A leucine on a surface loop was the landmark of this site on the Roadblock/LAMTOR2 domain-containing protein from Entamoeba. Around it lay largely nonpolar strands, a stretch of helix and a loop bearing aspartates. The binder was a nanobody. Every structure and every effect on binding described here was predicted by computation, and none was measured.

Target sequence: MDSTTFCNELKQRIPGSIEVAMYNFNGVEIATSNEQQTNDNLKYFKEEEIYDNVAKFGRGKHSCSTIVMDDKTIMILTCGKIKVLISLQPLSNIGLVYSLLSSIQSSLSTIEI

Starting nanobody: EVQVVESGGGLVQPGGSLRLSCAASGFSFSTDLLLLGWYRQAPGNQHERVAIITKSGRTNYPDSVKGRFTISRDNAKNTGYLQMNSLKSEDTAVYYCATQAQRPGEPIGTYWGQGTQVTVSS

Computed backbone of the complex, before any changes:
């Protein structure tokens, strides 16, 4: 499975999702489900204290950070050296994304970068 | 158990005002609340978000209600509010309160109220 297919398929599994994007450990975009627009997602990796609230879930090298804002929710899934960013409409079902973590991690292990 | 209950809906003439309340129990606004929002649904229409307030007090409104609706909260009362002014017939809908909160050691939960009817009719 290539990275673009991964992003597109994951977006389809998550109601309320706006974009799914994949980044390497240096913050370079590997793939995105949003081929028609360039979004500045890098700000979400660097300055967590600027955002209203950051909640964490997970353990070890498999973690999820969630930034809940007035216009969107950003979830960042860290799996080894790969980060997956999921943009959601406000009030989306975050619990669904949590329930997908093991499936996402398994799919990521099969991705050729 | 977490509960979110709306109140304050009713019948009002065009140009009038209503204030909706959203009372929460089972978590604390002061420590656990991440986001509180109001959305509405009229028969035959899609869900429409009408107001969002974050933990820090940042707000967001769609153009359809901006300047007329005001979201707020009182952390001490564990209650959110939607002040609706200059009401129009197109504001007629069931209004729902929703919250997202994280209690210590738990994942983020999303909690919806049952809805309260607002009818704007002459």
């Amino acid at each position: 499975m290539d990275s673009t297919t991964f992003c597109n398929e994951l977006k389809q599994r998550i109601p309320g999702s706006i974009e799914v994007a994949m980044y390497n450990f240096n913050g370079v975009e590997i793939a995105t489900s949003n081929e028609q627009q360039t979004n500045d997602n890098l700000k979400y990796f660097k300055e967590e204290e600027i955002y209203d609230n950051v909640a964490k879930f997970g353990r070890g090298k498999h973690s999820c950070s969630t930034i809940v804002m007035d216009d969107k929710t950003i979830m960042i899934l860290t799996c080894g050296k790969i980060k997956v960013l999921i943009s959601l409409q406000p009030l989306s079902n975050i619990g669904l994304v949590y329930s997908l973590l093991s499936s996402i991690q398994s799919s990521l292990s099969t991705i050729e970068i | 158990e977490v509960q979110v209950v709306e109140s304050g809906g009713g019948l009002v003439q065009p140009g009038g005002s209503l204030r909706l309340s959203c009372a929460a129990s089972g978590f604390s606004f002061s420590t656990d609340l991440l986001l509180l929002g109001w959305y509405r649904q009229a028969p035959g229409n899609q869900h429409e978000r009408v107001a969002i307030i974050t933990k820090s007090g940042r707000t967001n409104y769609p153009d359809s209600v901006k300047g007329r609706f005001t979201i707020s909260r009182d952390n001490a009362k564990n209650t959110g509010y939607l002040q609706m002014n200059s009401l129009k017939s197109e504001d007629t809908a069931v209004y729902y309160c929703a919250t997202q909160a994280q209690r210590p050691g738990e994942p983020i939960g999303t909690y919806w109220g049952q809805g309260t009817q607002v009818t704007v009719s002459s």

Residues are numbered sequentially along each chain, with no antibody scheme. At the start, that leucine, target Leu91, was surrounded by the nanobody's Leu35, Ile52, Ala98 and Gln100. In CDR2, Arg58 formed a salt bridge with target Asp70, and Asn60 hydrogen-bonded to it. Each design was made from the incumbent, the best design so far, and compared with it.

The first design carried Leu35Phe in CDR1 and ranked far worse. Leu35 had rested against target Val68 and Leu91, whereas the variant could not be placed reliably on the target. The rigid aromatic ring was probably too large for that space.

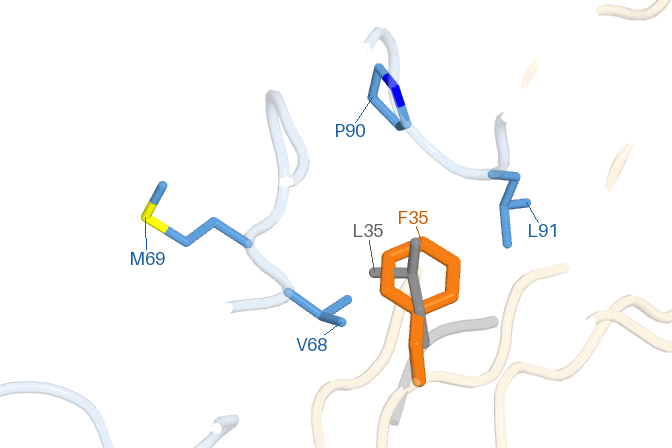
Leu35Phe beside target Val68, Met69, Pro90 and Leu91, with the old side chain gray, the new one orange and target residues blue. Dashes in these pictures mark polar contacts in a single prediction; the text goes by what most predictions agree on, which may be fewer bonds.

Gly37Asn in CDR1, combined with Gln102Ile in CDR3, gave a large predicted loss. Gly37 had only grazed target Leu91, and Gln102 had lightly met target Ala55 and Lys56. No dependable binding mode emerged, and this design alone could not separate the two edits.

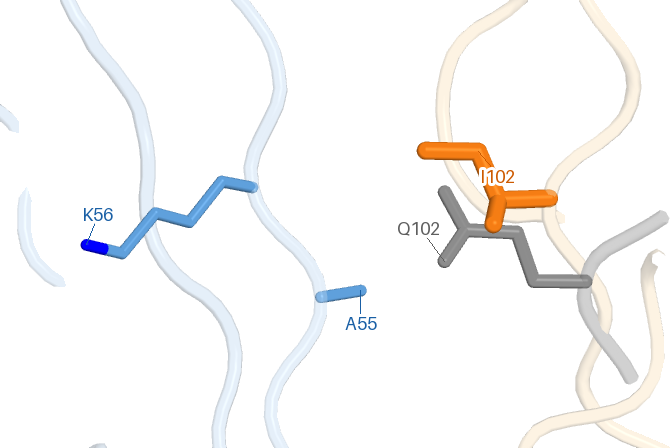
Gln102Ile with target Ala55 and Lys56.

Gly37Asn by itself also ranked far worse, so it was enough to cause a loss of that size. The complex again became uncertain. Glycine has no side chain, and an amide there may have crowded the approach of target Leu91 or disturbed the nanobody's own fold.

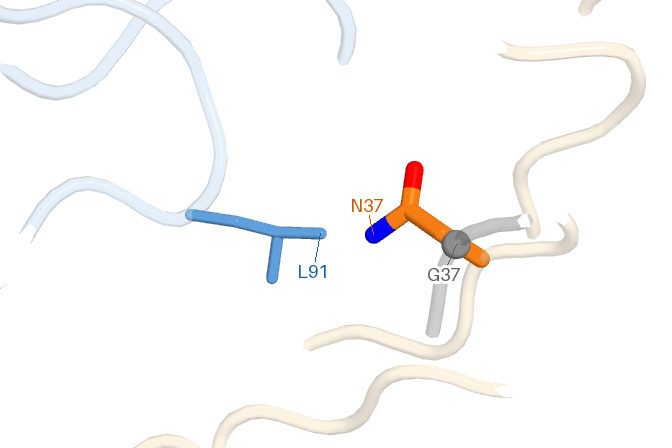
Gly37Asn with target Leu91.

With Thr54Met and Ser56Tyr in CDR2 and Gln100Trp in CDR3, predicted affinity fell steeply. Thr54 had lain against target Met69 and Asp70, Ser56 had hydrogen-bonded to target Asp52, and Gln100 had covered target Leu91 while bonding to the backbone of Ser92. The variant had no trustworthy placement. All three replacements were larger, which suggested crowding without identifying its source.

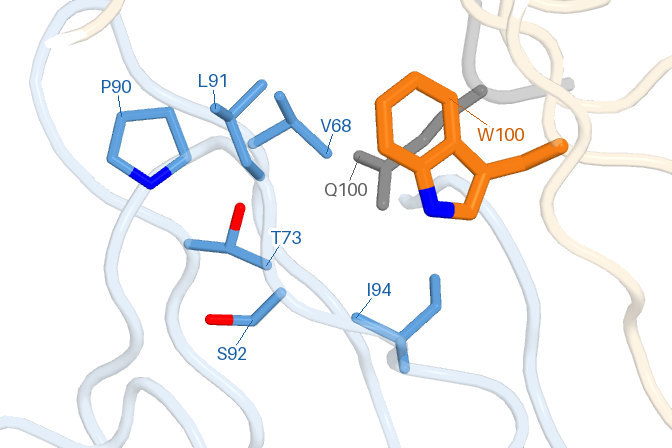
Gln100Trp among target Val68, Thr73, Leu91, Ser92 and Ile94.

Leu34Phe in CDR1 and Ile108Pro in CDR3 together brought a predicted gain, and both were carried into a new incumbent. Leu34 had met only target Val68. Phe34 kept that contact, spread across target Asn53, Val54 and Ala55, and made a backbone hydrogen bond to Asn53. Pro108 stayed on target Ala55 and Ile94 while exchanging Thr66 for the helix residue Tyr98. Elsewhere, binder Thr110 gained a hydrogen bond to the backbone of target Ser92, and binder Thr54 lost target Met69. Broader coverage by the phenyl ring and stiffening of CDR3 by proline were both plausible reasons, but this design isolated neither.

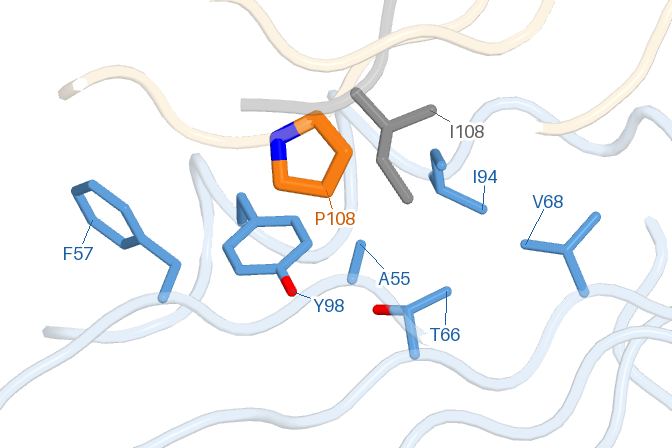
Ile108Pro with target Ala55, Thr66, Ile94 and Tyr98.

Thr54Leu in CDR2 left predicted affinity about level and was not retained. Threonine had touched target Asp70, and leucine reached Met69 as well. The added nonpolar contact with this loop apparently counted for little.

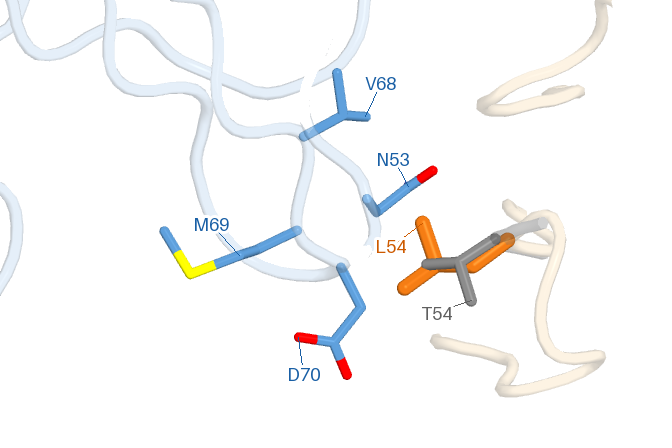
Thr54Leu near target Asn53, Val68, Met69 and Asp70.

The neighbouring CDR3 edits Gly109Val and Thr110Leu were expected to hurt badly. Gly109 had skimmed the target helix at Ile94 and Gly95, while Thr110 had hydrogen-bonded to the backbone of target Ser92 and Ile94. No reliable complex was modelled afterwards. Leucine lacks threonine's hydroxyl and valine restricts the backbone more than glycine, so either could have unsettled this stretch.

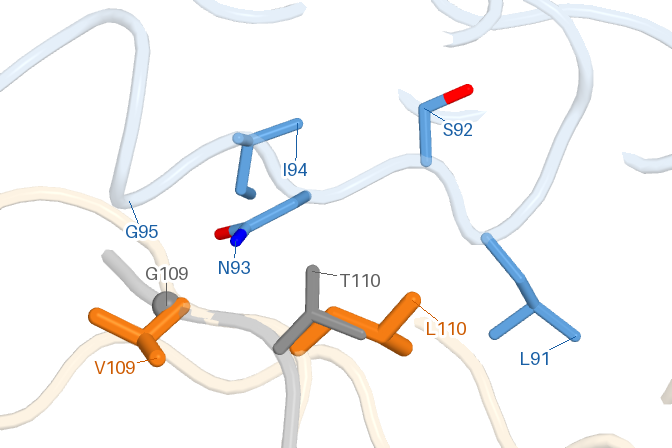
Gly109Val and Thr110Leu, superimposed on the earlier design's pose, beside target Leu91 through Gly95.

A design pairing Thr54Phe with the reversion Pro108Ile ranked far worse. Thr54 had leaned on target Asp70, and Pro108 on target Ala55, Ile94 and Tyr98, but the variant's position was too uncertain to read. Because isoleucine had fitted at 108 in the starting design, suspicion fell more on the ring at 54, though it was not tested alone.

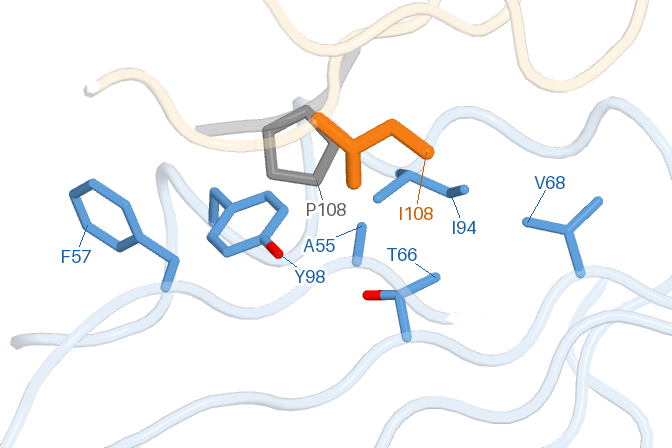
Pro108Ile with target Ala55, Phe57, Ile94 and Tyr98.

Predicted affinity fell with Gly109Trp in CDR3. Tryptophan made the same marginal contact with target Ile94 and Gly95 as glycine had, so the contacts did not explain the loss. The loop may have needed glycine's backbone freedom.

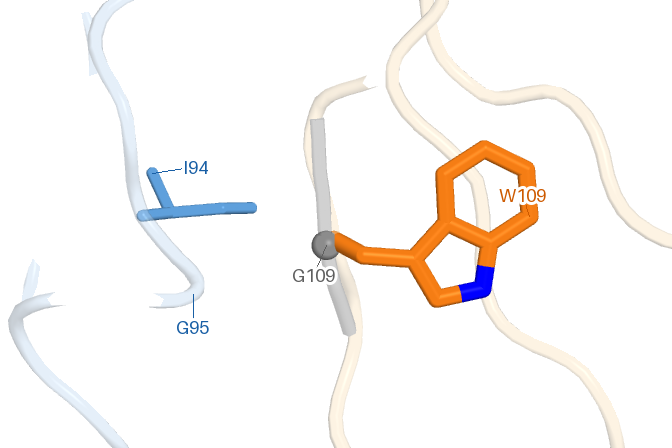
Gly109Trp beside target Ile94 and Gly95.

Lys55Arg in CDR2, together with Pro108Ile, produced a predicted loss. Lys55 had lain along target Asn53, whereas arginine found no lasting partner. Ile108 kept the proline's contacts with target Ala55, Ile94 and Tyr98 and added Thr66. The cost could have come from the missing Asn53 contact, a more flexible CDR3, or both.

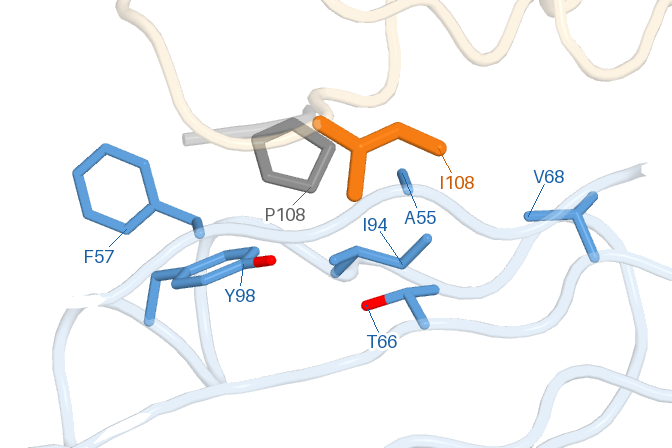
Pro108Ile among target Ala55, Thr66, Ile94 and Tyr98.

Leu35Asp, Ser56Gly and Pro108Ala, one in each CDR, ranked far below the incumbent. Leu35 had met target Val68 and Leu91, Ser56 had only brushed target Asp52, and Pro108 had bridged the target's strand and helix. The variant settled into no convincing arrangement. Burying a carboxylate among nonpolar side chains seemed the likeliest penalty, although the other edits may have contributed.

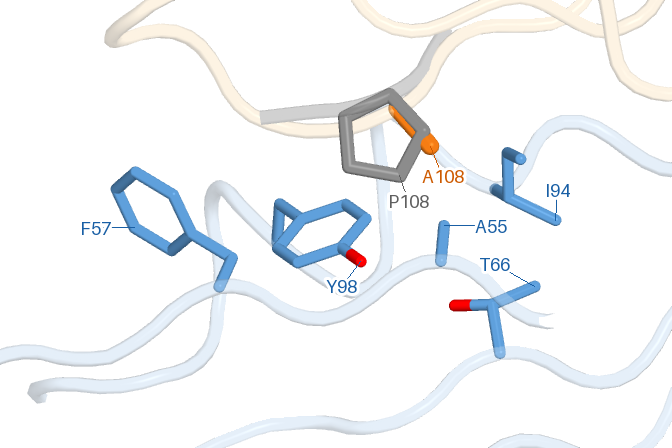
Pro108Ala with target Ala55, Ile94 and Tyr98.

A large predicted loss followed Gly105Asp and Pro108Gln in CDR3. Gly105 had sat at the edge of target Phe57, and Pro108 against target Ala55, Ile94 and Tyr98. The new contacts could not be assigned with confidence. Both edits brought polar groups toward a mostly hydrophobic surface, which probably offered little to replace their bonds with water.

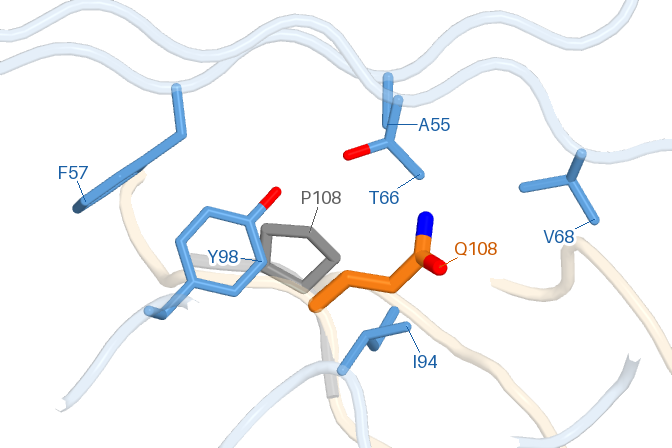
Pro108Gln near target Ala55, Phe57, Ile94 and Tyr98.

With Ser30Gly in CDR1, Thr54Leu in CDR2 and Gln100Ile in CDR3, predicted affinity rose, and the design became the incumbent with all three edits. Position 30 had no steady hold on the target before or after, and Leu54 only skirted target Asp70 and its surroundings. Ile100 gave up glutamine's hydrogen bond to the backbone of target Ser92 but lay against both Val68 and Leu91. Binder Thr110 settled onto target Leu91 and Ser92, while binder Ile52 and Arg58 lost their packing against target Leu91 and Asp70, respectively. Since Thr54Leu alone had been neutral, a better hydrophobic match at 100 was the most plausible explanation, though an unproven one.

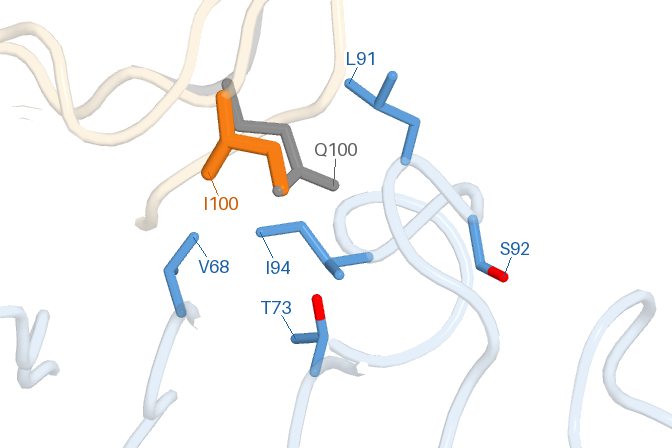
Gln100Ile with target Val68, Leu91 and Ser92.

Ile100Tyr and Pro107Trp, both in CDR3, ranked far worse. Tyr100 kept target Val68 and Leu91, reached Thr73 and Ile94, and hydrogen-bonded to Thr73 and the backbone of Leu91 and Ser92. Trp107 retained target Phe57 and Tyr98 and added Ser99. These richer contacts did not account for the result. Strain from fitting the large rings, or the cost of burying a hydroxyl, may have outweighed them.

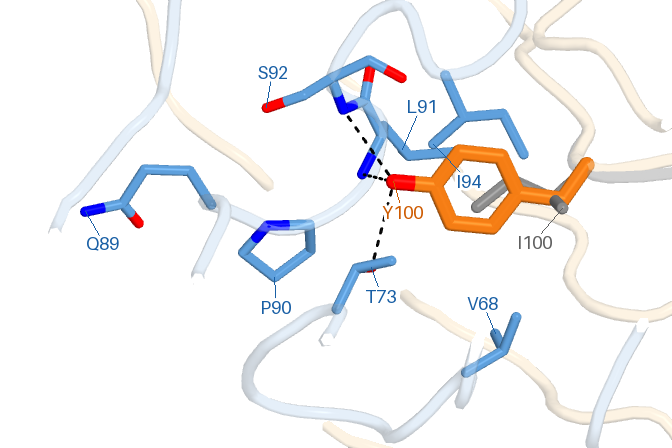
Ile100Tyr among target Val68, Thr73, Leu91, Ser92 and Ile94.

The combination of Gly37Ala in CDR1 with Glu106Met and Thr110Leu in CDR3 was expected to hurt severely. Position 37 remained without a steady target contact, and 106 remained on the fringe of target Phe57. Leu110 still met target Leu91 but lost the hydrogen bonds to the backbone of Ser92 and Ile94. Binder Leu35, Ala98 and Ile100 all came away from target Leu91. This suggested that the threonine hydroxyl held the target loop in place, although alanine at 37 could also have displaced it.

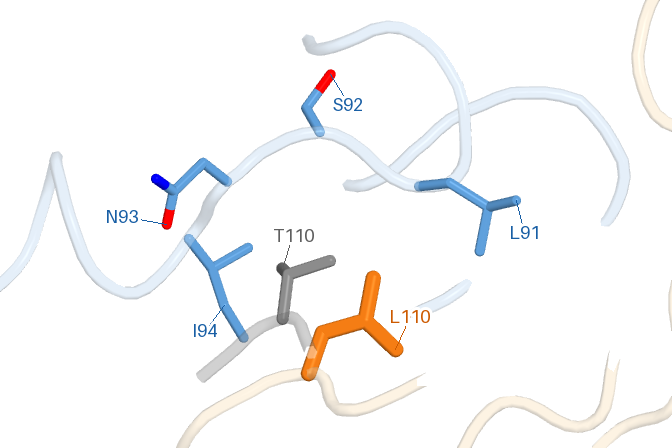
Thr110Leu beside target Leu91, Ser92, Asn93 and Ile94.

Lys55Ile in CDR2 ranked worse. In this incumbent, lysine was only in glancing contact with target Asn53, as was isoleucine, so the contacts gave no explanation. Lysine's charge or flexibility may have suited the polar, acidic loop nearby.

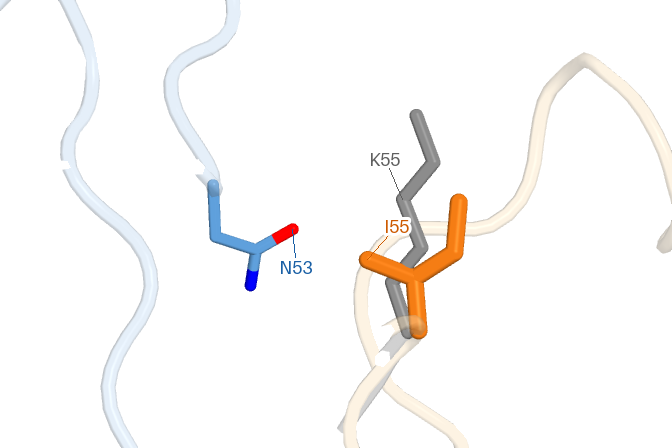
Lys55Ile with target Asn53.

Leu35Ala in CDR1 was expected to help, and it was carried forward. The small side chain kept only faint contact with target Val68 and Leu91, where leucine had pressed against both. In return, binder Ile52 regained target Leu91, binder Arg58 again lay against target Asp70, and framework Trp112 reached target Asn93, although binder Thr110 slipped off target Leu91. Removing bulk apparently let the surrounding surfaces close together. That reading also fitted the earlier losses with a larger phenylalanine and, among other edits, a charged aspartate.

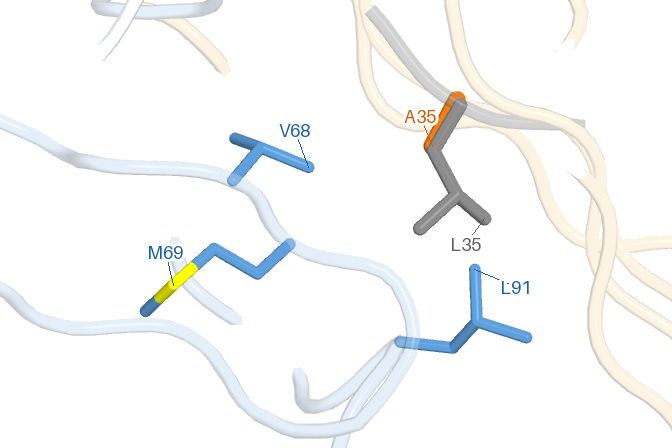
Leu35Ala near target Val68, Met69 and Leu91.

After Ile100Phe in CDR3, predicted affinity fell sharply. The ring kept target Val68 but left Leu91 for Thr66 and Ile94. Binder Thr110 lost its packing against target Ser92 and its hydrogen bond to the Ile94 backbone, and binder Trp112 parted from target Asn93. The ring seemed to pry CDR3 away from the target loop, in keeping with the losses in designs that had tryptophan or tyrosine here.

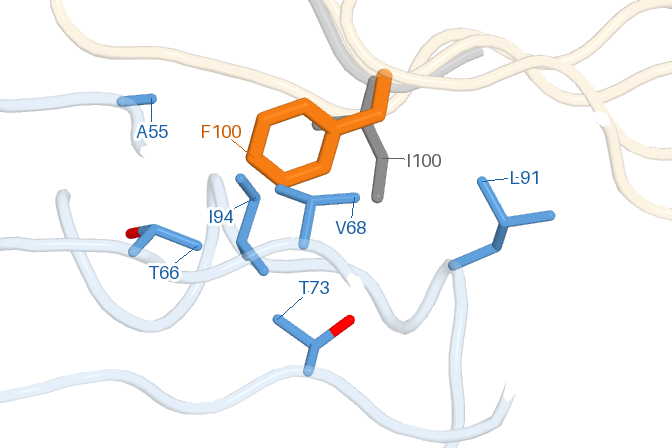
Ile100Phe with target Thr66, Val68, Leu91 and Ile94.

The best design overall was the incumbent carrying Ser30Gly, Leu34Phe, Leu35Ala, Thr54Leu, Gln100Ile and Ile108Pro. It ranked far better than the start, and its interface was predicted with confidence.

Final nanobody: EVQVVESGGGLVQPGGSLRLSCAASGFSFGTDLFALGWYRQAPGNQHERVAIILKSGRTNYPDSVKGRFTISRDNAKNTGYLQMNSLKSEDTAVYYCATIAQRPGEPPGTYWGQGTQVTVSS

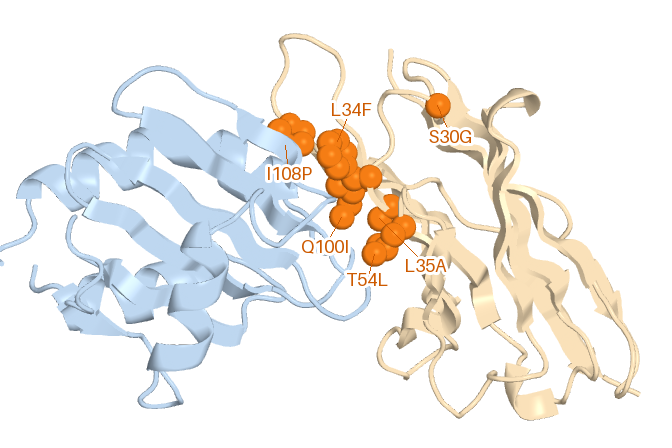
The whole final complex, with the target pale blue, the binder pale orange and side chains that differ from the start as orange spheres.

The predictions favored a binder that enclosed target Leu91 with compact nonpolar side chains: Ile52, Ala98 and Ile100, with framework Arg49 alongside and alanine at 35 and glycine at 37 leaving room. An aromatic ring suited binder position 34, where it could spread over target Asn53 through Ala55 and Val68. Binder prolines at 107 and 108 covered the patch formed by target Ala55, Phe57, Ile94 and Tyr98. The favored polar anchors were binder Arg58, supported by Asn60, at target Asp70, binder Gln102 at the backbone of target Lys56, and binder Thr110 at the backbone of target Ser92 and Ile94. Keeping the binder's Lys55 and Gly109 was also preferred.

The predictions went against aromatic rings at binder positions 35 and 100 and added bulk at 37 or 109. On the weaker evidence of combined edits, they also disfavored a charge at 35, polar replacements at 105 and 108, and removal of the hydroxyl at 110. Around target Leu91, they favored side chains small enough to let their neighbours reach the target too.